# Side-chain swaps in a minibinder against 5-formyltetrahydrofolate cyclo-ligase

The target was 5-formyltetrahydrofolate cyclo-ligase from Pseudomonadota.

Target sequence: MLKSELRKKILKIRKKFNTKNIQLNFKQIVKILKKEKITNQIMIGGYYPVNFEIDDLTLLRKFKKNKFNISLPIIKKNFQMDFYSWSFSEPLKINKYGIPEPEAKNIVYPDVLLIPLVAFDKNLNRLGYGGGYYDRLIEKLSKKKNIIKIGLAFSIQEIDKVPTNMYDKKLDYIVTNKNIIK

Starting binder sequence: MSYDEEESEFLRRKGPLLKNMSPSSRQYFYIFVDYARSDDPREKRIARILRRFLSGEISRETFARLVRKVN

Computed backbone of the complex, before any changes:
Amino acid sequence: MLKSELRKKILKIRKKFNTKNIQLNFKQIVKILKKEKITNQIMIGGYYPVNFEIDDLTLLRKFKKNKFNISLPIIKKNFQMDFYSWSFSEPLKINKYGIPEPEAKNIVYPDVLLIPLVAFDKNLNRLGYGGGYYDRLIEKLSKKKNIIKIGLAFSIQEIDKVPTNMYDKKLDYIVTNKNIIK
Amino acid sequence: MSYDEEESEFLRRKGPLLKNMSPSSRQYFYIFVDYARSDDPREKRIARILRRFLSGEISRETFARLVRKVN
């Protein structure tokens, strides 16, 4: 099955899932960070959830309350993203796509990425939306620092095998509403 | 001041609904409040589109399309 066909199939299932209240377990994520020797004061890179993605904003608020720094991306040309610090103290701005984004004031380089995805498998492979944004980001950041890559998803987004090529980047963890895959 | 009263009335009507919204949906509401009070004509126009989106009058796809036209 082509990646594009698989994306359409899983996105349709996720849209019908229609459970917007499901919360990810913050304490289990903090246990992951402690195991990786990550403490407060480090930079968490989240995402603004769109297209029925699992909502990470509750996690980001809890990270902020627990003295972690948080950030959100701004989409740039050529499938690039830069991250900017954000606090819940100021409103986001609407970009030209109608998507909330932070003000481009304080560019930052996350130590932990919370990564949205369409599908995943037990081998920590992910199927993204086709633009390669996170693959490019991961490659760029990994050349400069050790980063922890955590996929966030609903458990219904799991498939037996994600089609991969040599340029696809694996995750370190996948956290769902039901379990954690390492 | 009258905009403060309109904002308060909108919040009173939408307050119970905010608890049922996802955290991301609530951010659109907060952006609406910020843009409605802005001196920037572009942000004021987007605020009117946001009100229509938040009220359920227009879809997410229509919202995105209308926002692209504002520039």
């Amino acid at each position: 099955m082509l990646k594009s066909e698989l994306r359409k199939k899983i996105l349709k299932i996720r849209k019908k899932f229609n459970t917007k209240n499901i919360q990810l377990n913050f304490k289990q994520i903090v246990k992951i960070l402690k195991k990786e020797k990550i403490t407060n004061q480090i930079m968490i890179g989240g995402y603004y959830p769109v297209n029925f993605e699992i909502d990470d904003l509750t996690l980001l608020r809890k990270f902020k309350k627990n003295k972690f720094n948080i950030s959100l991306p701004i989409i740039k040309k050529n499938f690039q993203m830069d991250f900017y610090s954000w606090s819940f103290s100021e409103p986001l701005k609407i970009n030209k796509y109608g998507i909330p984004e932070p003000e481009a004031k304080n560019i930052v380089y996350p130590d932990v990425l919370l990564i949205p995805l369409v599908a995943f498998d037990k081998n920590l492979n992910r199927l993204g939306y086709g633009g390669g944004y996170y693959d490019r980001l991961i490659e760029k950041l990994s050349k400069k620092k050790n980063i922890i890559k955590i996929g966030l998803a609903f458990s219904i987004q799991e498939i037996d095998k994600v089609p991969t090529n040599m340029y696809d980047k694996k995750l370190d963890y996948i956290v769902t509403n039901k379990n954690i895959i390492k | 001041m009258s905009y403060d009263e309109e904002e308060s009335e909108f919040l009173r009507r939408k307050g119970p609904l905010l608890k049922n919204m996802s955290p991301s949906s609530r951010q659109y509401f907060y952006i609406f409040v910020d843009y409605a009070r802005s001196d920037d004509p572009r942000e004021k126009r987007i605020a009117r589109i946001l009100r229509r989106f938040l009220s359920g009058e227009i879809s997410r796809e229509t919202f995105a399309r209308l926002v692209r036209k504002v520039n």

All structures and binding outcomes came from computational prediction, not measurement.

Variant 1. Two swaps were made in the binder: serine 24 to aspartate and arginine 42 to glutamine. Predicted binding declined from the starting design. Ser24, on helix 2, had hydrogen-bonded to target Asp55 and rested against Pro49. Aspartate kept contact only with target Tyr48, plausibly because Asp55 repelled it. Position 42 lost only a marginal contact.

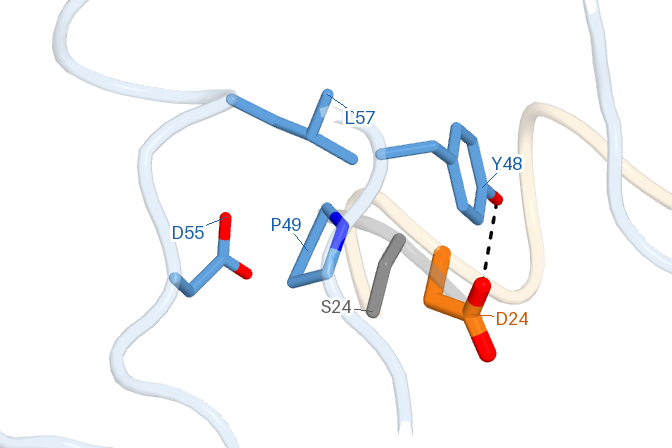
Serine 24 to aspartate near target Tyr48, Pro49 and Asp55, with the old side chain gray, the new one orange and target residues blue. These views use one predicted model apiece and draw its polar contacts as dashes; a bond that most other predictions lack is treated as absent in the text.

Variant 2. Swapping glutamate 43 to aspartate, phenylalanine 63 to serine and arginine 68 to lysine left a much weaker predicted binder. The shorter Asp43 lost the salt bridge to target Lys93, and the small, polar Ser63, on helix 4, lost the ring's packing against target Gly98. Either loss probably mattered more than Arg68's glancing contact with target Lys96.

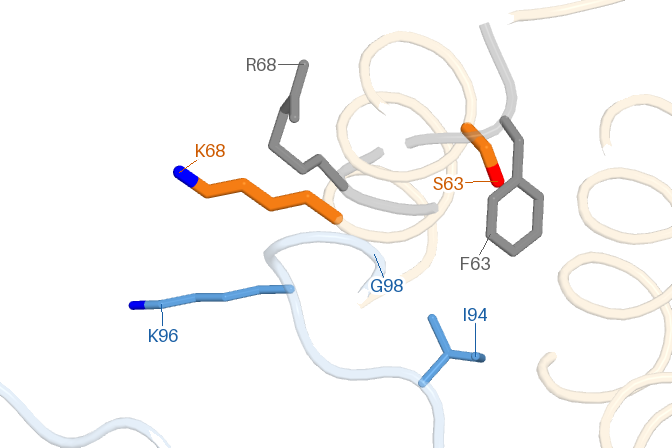
Phenylalanine 63 to serine and arginine 68 to lysine, with target Ile94, Lys96 and Gly98.

Variant 3. When isoleucine 31 to valine, arginine 60 to serine, alanine 64 to leucine and valine 67 to threonine were introduced, modelled binding weakened sharply. The binder could not be placed reliably, leaving the cause unresolved. Previously, Ile31 had sat against hydrophobic target residues Leu92, Ile94 and Pro100, while Arg60 and Val67 had contacted target Gly98.

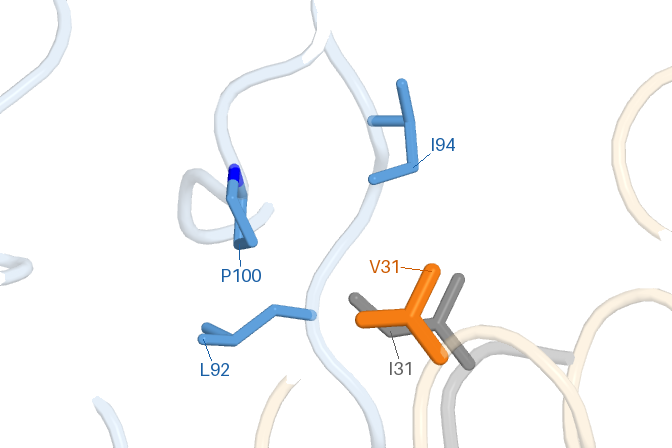
Isoleucine 31 to valine, overlaid on the earlier design's pose, with target Leu92, Ile94 and Pro100.

Variant 4. Introduced together, aspartate 34 to glutamate, tyrosine 35 to histidine, glutamate 43 to lysine and arginine 68 to lysine were a setback for predicted binding. Positions 34 and 43 both lost their salt bridges to target Lys93. His35 retained neither the tyrosine's packing against target Ile94 nor its hydrogen bond to that residue's backbone, perhaps for lack of reach.

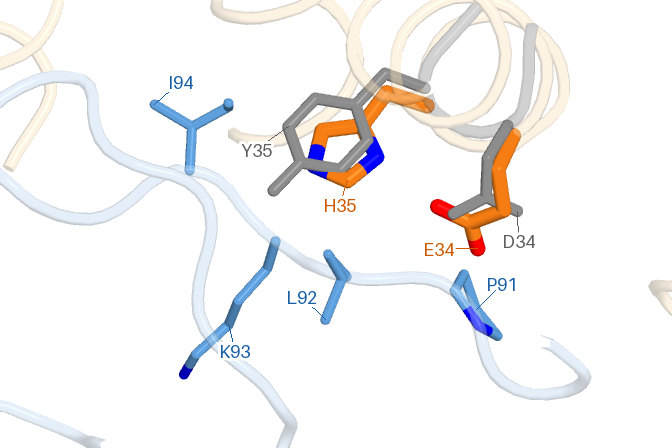
Tyrosine 35 to histidine and aspartate 34 to glutamate, beside target Pro91 through Ile94.

Variant 5. Incorporating isoleucine 31 to leucine, glutamate 43 to asparagine, phenylalanine 63 to methionine and alanine 64 to leucine greatly reduced computed affinity. No dependable complex emerged to explain the drop. The swaps reshaped two hydrophobic contact residues and removed the charge that paired position 43 with target Lys93.

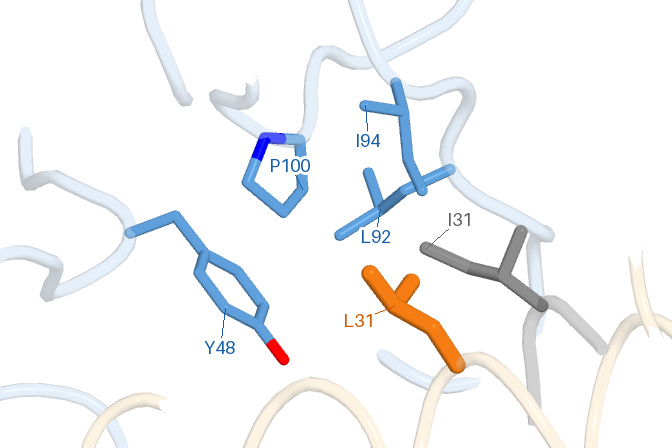
Isoleucine 31 to leucine, with target Tyr48, Leu92, Ile94 and Pro100.

Variant 6. The binder received glutamine 27 to aspartate, tyrosine 28 to methionine, tyrosine 35 to phenylalanine and valine 67 to lysine. The predicted outcome was a steep decline. The new contacts were too uncertain to interpret. Possible causes included the loss of both tyrosine hydroxyls and the new charges at positions that had touched target Tyr48, Trp86 and Gly98.

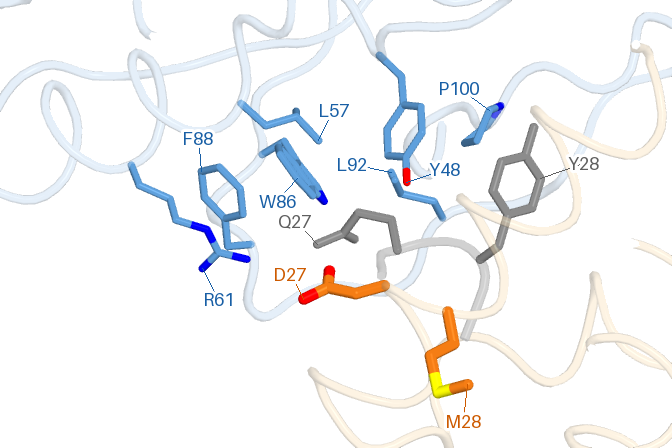
Glutamine 27 to aspartate and tyrosine 28 to methionine, with target Tyr48, Trp86 and Pro100.

Variant 7. Swapping tyrosine 28 to methionine and arginine 60 to phenylalanine gave a stronger predicted binder, which replaced the starting design as the current lead. Both positions gave up hydrogen bonds to the backbone of target Gly98. Met28 preserved the packing against target Tyr48, Ile94 and Pro100, Phe60 lay against target Val50 and Gly98, and binder Phe63 reached target Ile94. Added nonpolar contact apparently outweighed the lost bonds, although neither swap was tested alone.

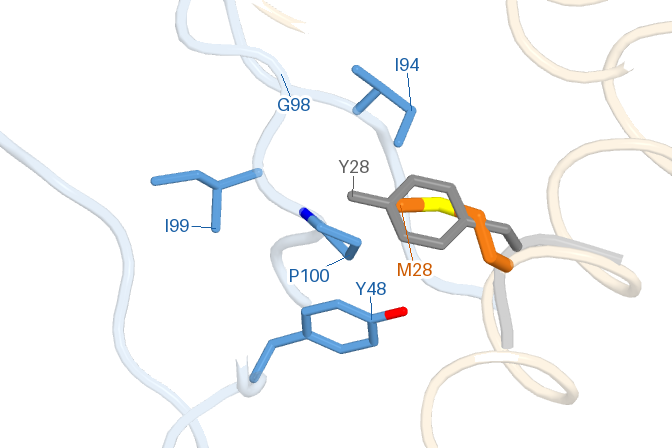
Tyrosine 28 to methionine, with target Tyr48, Ile94, Gly98 and Pro100.

Variant 8. When leucine 18 to valine, glutamine 27 to glycine and asparagine 71 to tyrosine were introduced, modelled binding improved, and this variant became the current lead. Unlike asparagine, the terminal Tyr71 engaged the target, hydrogen-bonding to its Ile94 backbone and lying against Asn95 and Lys96. Gly27 lost contact with target Trp86, while neighbouring Met28 gained a backbone hydrogen bond to target Tyr48. Either new interaction could have helped; Val18 stayed outside the interface.

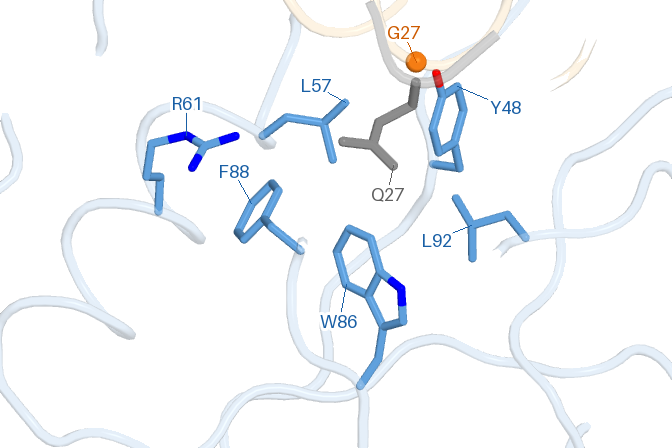
Glutamine 27 to glycine, with target Tyr48, Leu57 and Trp86.

Variant 9. Introduced into the current lead, lysine 19 to glutamate, aspartate 34 to arginine and arginine 68 to glycine were about neutral for predicted binding and were not kept. Asp34 by then had no persistent target contact, whereas Arg34 hydrogen-bonded to the backbone of target Leu92. The salt bridge from binder Glu43 to target Lys93 disappeared.

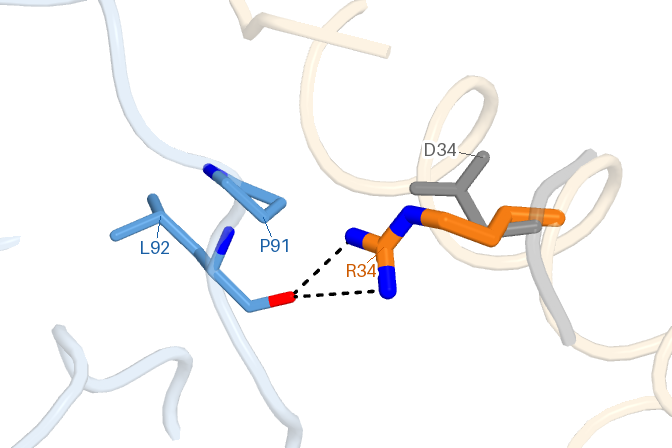
Aspartate 34 to arginine, with target Pro91 and Leu92.

Variant 10. Incorporating methionine 28 to isoleucine, isoleucine 31 to phenylalanine and phenylalanine 63 to methionine sharply reduced predicted affinity. Phe31 touched more of the target, but binder Ile28 and Ser24 lost their packing and backbone hydrogen bonds with target Tyr48, and Ile28 and Met63 lost contact with target Ile94. The bulky ring may have displaced helix 2.

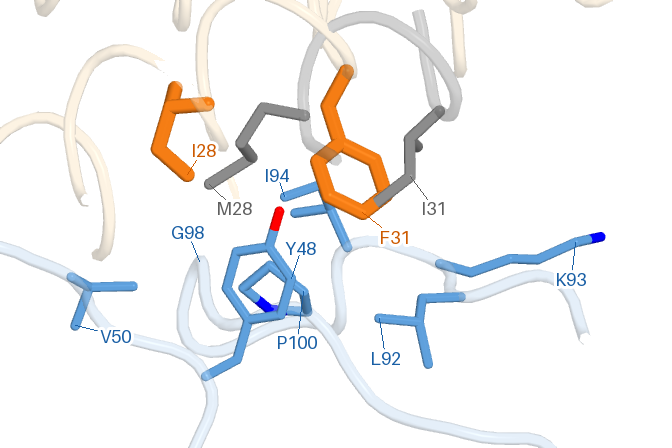
Isoleucine 31 to phenylalanine and methionine 28 to isoleucine, with target Tyr48, Leu92, Ile94 and Pro100.

Variant 11. Four swaps were made: serine 8 to alanine, lysine 44 to arginine, phenylalanine 60 to tyrosine and arginine 68 to glycine. Predicted binding was essentially unchanged, and the current lead stood. Tyr60 kept the ring's packing and added hydrogen bonds to the backbone of target Tyr97 and Gly98, while binder Ser24 lost one to target Asp55. The added bonds may only have repaid the cost of removing the hydroxyl from water.

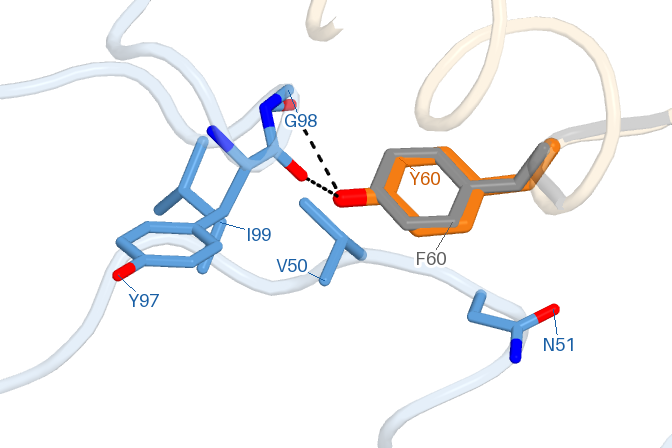
Phenylalanine 60 to tyrosine, with target Val50, Asn51, Tyr97 and Gly98.

Variant 12. Swapping phenylalanine 60 to asparagine, phenylalanine 63 to leucine and arginine 68 to leucine left a weaker predicted binder. Asn60 no longer reached target Val50 or Gly98, and Leu63 lost target Ile94 and only grazed Gly98. Leu68 settled against target Lys96, apparently without compensating for the two missing rings.

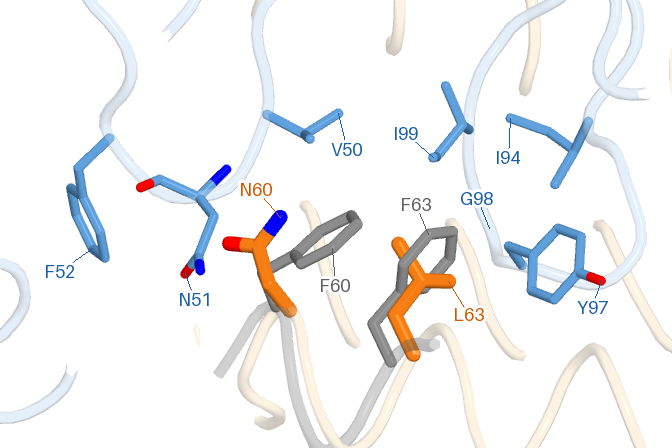
Phenylalanine 60 to asparagine and phenylalanine 63 to leucine, with target Val50, Asn51, Ile94 and Gly98.

Variant 13. When methionine 1 to glycine, tyrosine 3 to methionine, serine 8 to alanine and aspartate 34 to arginine were introduced, computed binding improved, making this the current lead. Only Arg34 contacted the target, lying against its Pro91 and hydrogen-bonding to its Leu92 backbone. Binder Glu43 again lost its salt bridge. Because the same arginine appeared in the neutral variant 9, the contacts did not fully explain the gain.

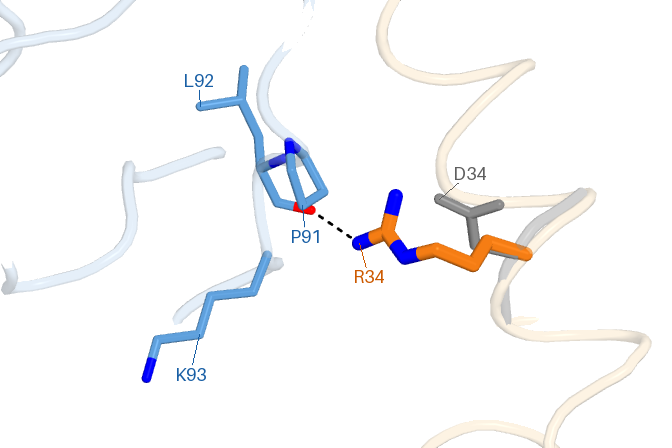
Aspartate 34 to arginine, with target Pro91, Leu92 and Lys93.

Variant 14. Introduced together, arginine 34 to lysine and phenylalanine 60 to glutamate were a setback for modelled binding. Lys34 kept the positive charge but lost the hydrogen bond to target Leu92. Glu60 bonded to the backbone of target Asn51 but no longer covered Gly98, suggesting that a carboxylate was a poor substitute for the flat ring.

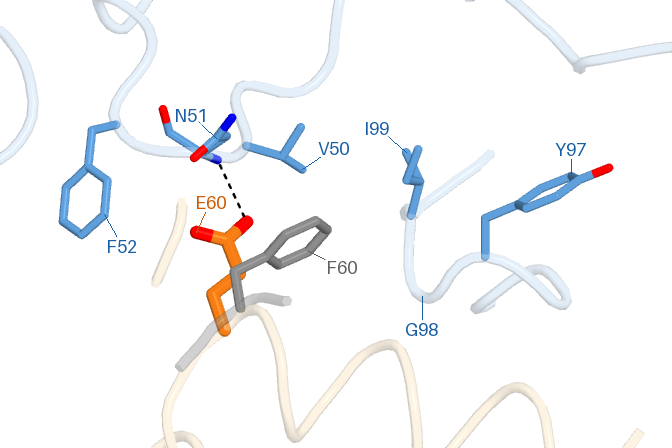
Phenylalanine 60 to glutamate, with target Val50, Asn51 and Gly98.

Variant 15. Incorporating leucine 50 to serine, phenylalanine 63 to tyrosine and arginine 68 to phenylalanine reduced predicted affinity. Phe68 removed a positive charge near target Lys96 and lay against Lys96 and Tyr97, while Tyr63 hydrogen-bonded to the backbone of target Gly98. However, binder positions 50 and 63 both lost their packing against target Ile94, which probably contributed to the decline.

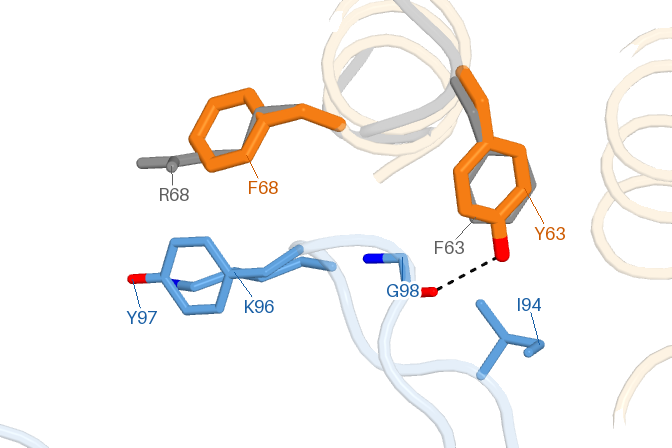
Phenylalanine 63 to tyrosine and arginine 68 to phenylalanine, with target Ile94, Lys96, Tyr97 and Gly98.

Variant 13 was the best design overall, with far better predicted binding than the start. It combined the swaps of variants 7, 8 and 13, and its interface was modelled with confidence.

Final binder sequence: GSMDEEEAEFLRRKGPLVKNMSPSSRGMFYIFVRYARSDDPREKRIARILRRFLSGEISFETFARLVRKVY

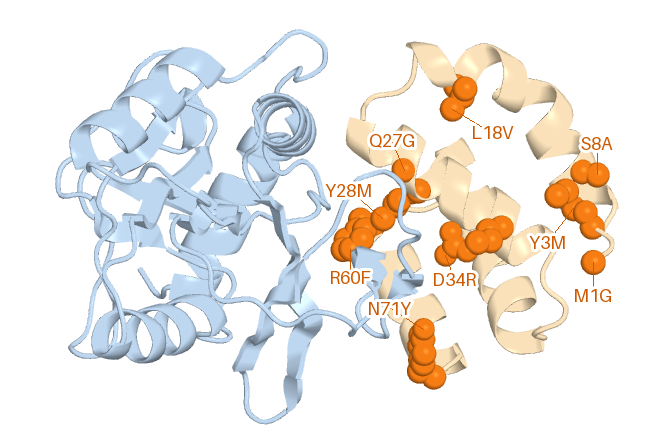
The final complex, with the target pale blue, the binder pale orange and side chains that differ from the start as orange spheres.

The predictions favored nonpolar packing around target Ile94, supplied by binder Ile31, Tyr35, Ile46, Leu50, Phe63 and Val67. Against target Tyr48, they favored a small, uncharged serine at binder position 24 and a flexible, hydrophobic methionine at 28. Position 60 did best with an aromatic ring, phenylalanine or tyrosine, across target Val50 and Gly98. Long hydrogen-bond donors, binder Arg34, Tyr35 and Tyr71, reached the target backbone at Leu92 and Ile94, whereas salt bridges to target Lys93 appeared dispensable.

The predictions disfavored aspartate at binder position 24, small polar or acidic residues at 60, and every variant that replaced Ile31, Tyr35 or Phe63, even conservatively. Because swaps were always tested in combination, these preferences for individual positions remained inferences.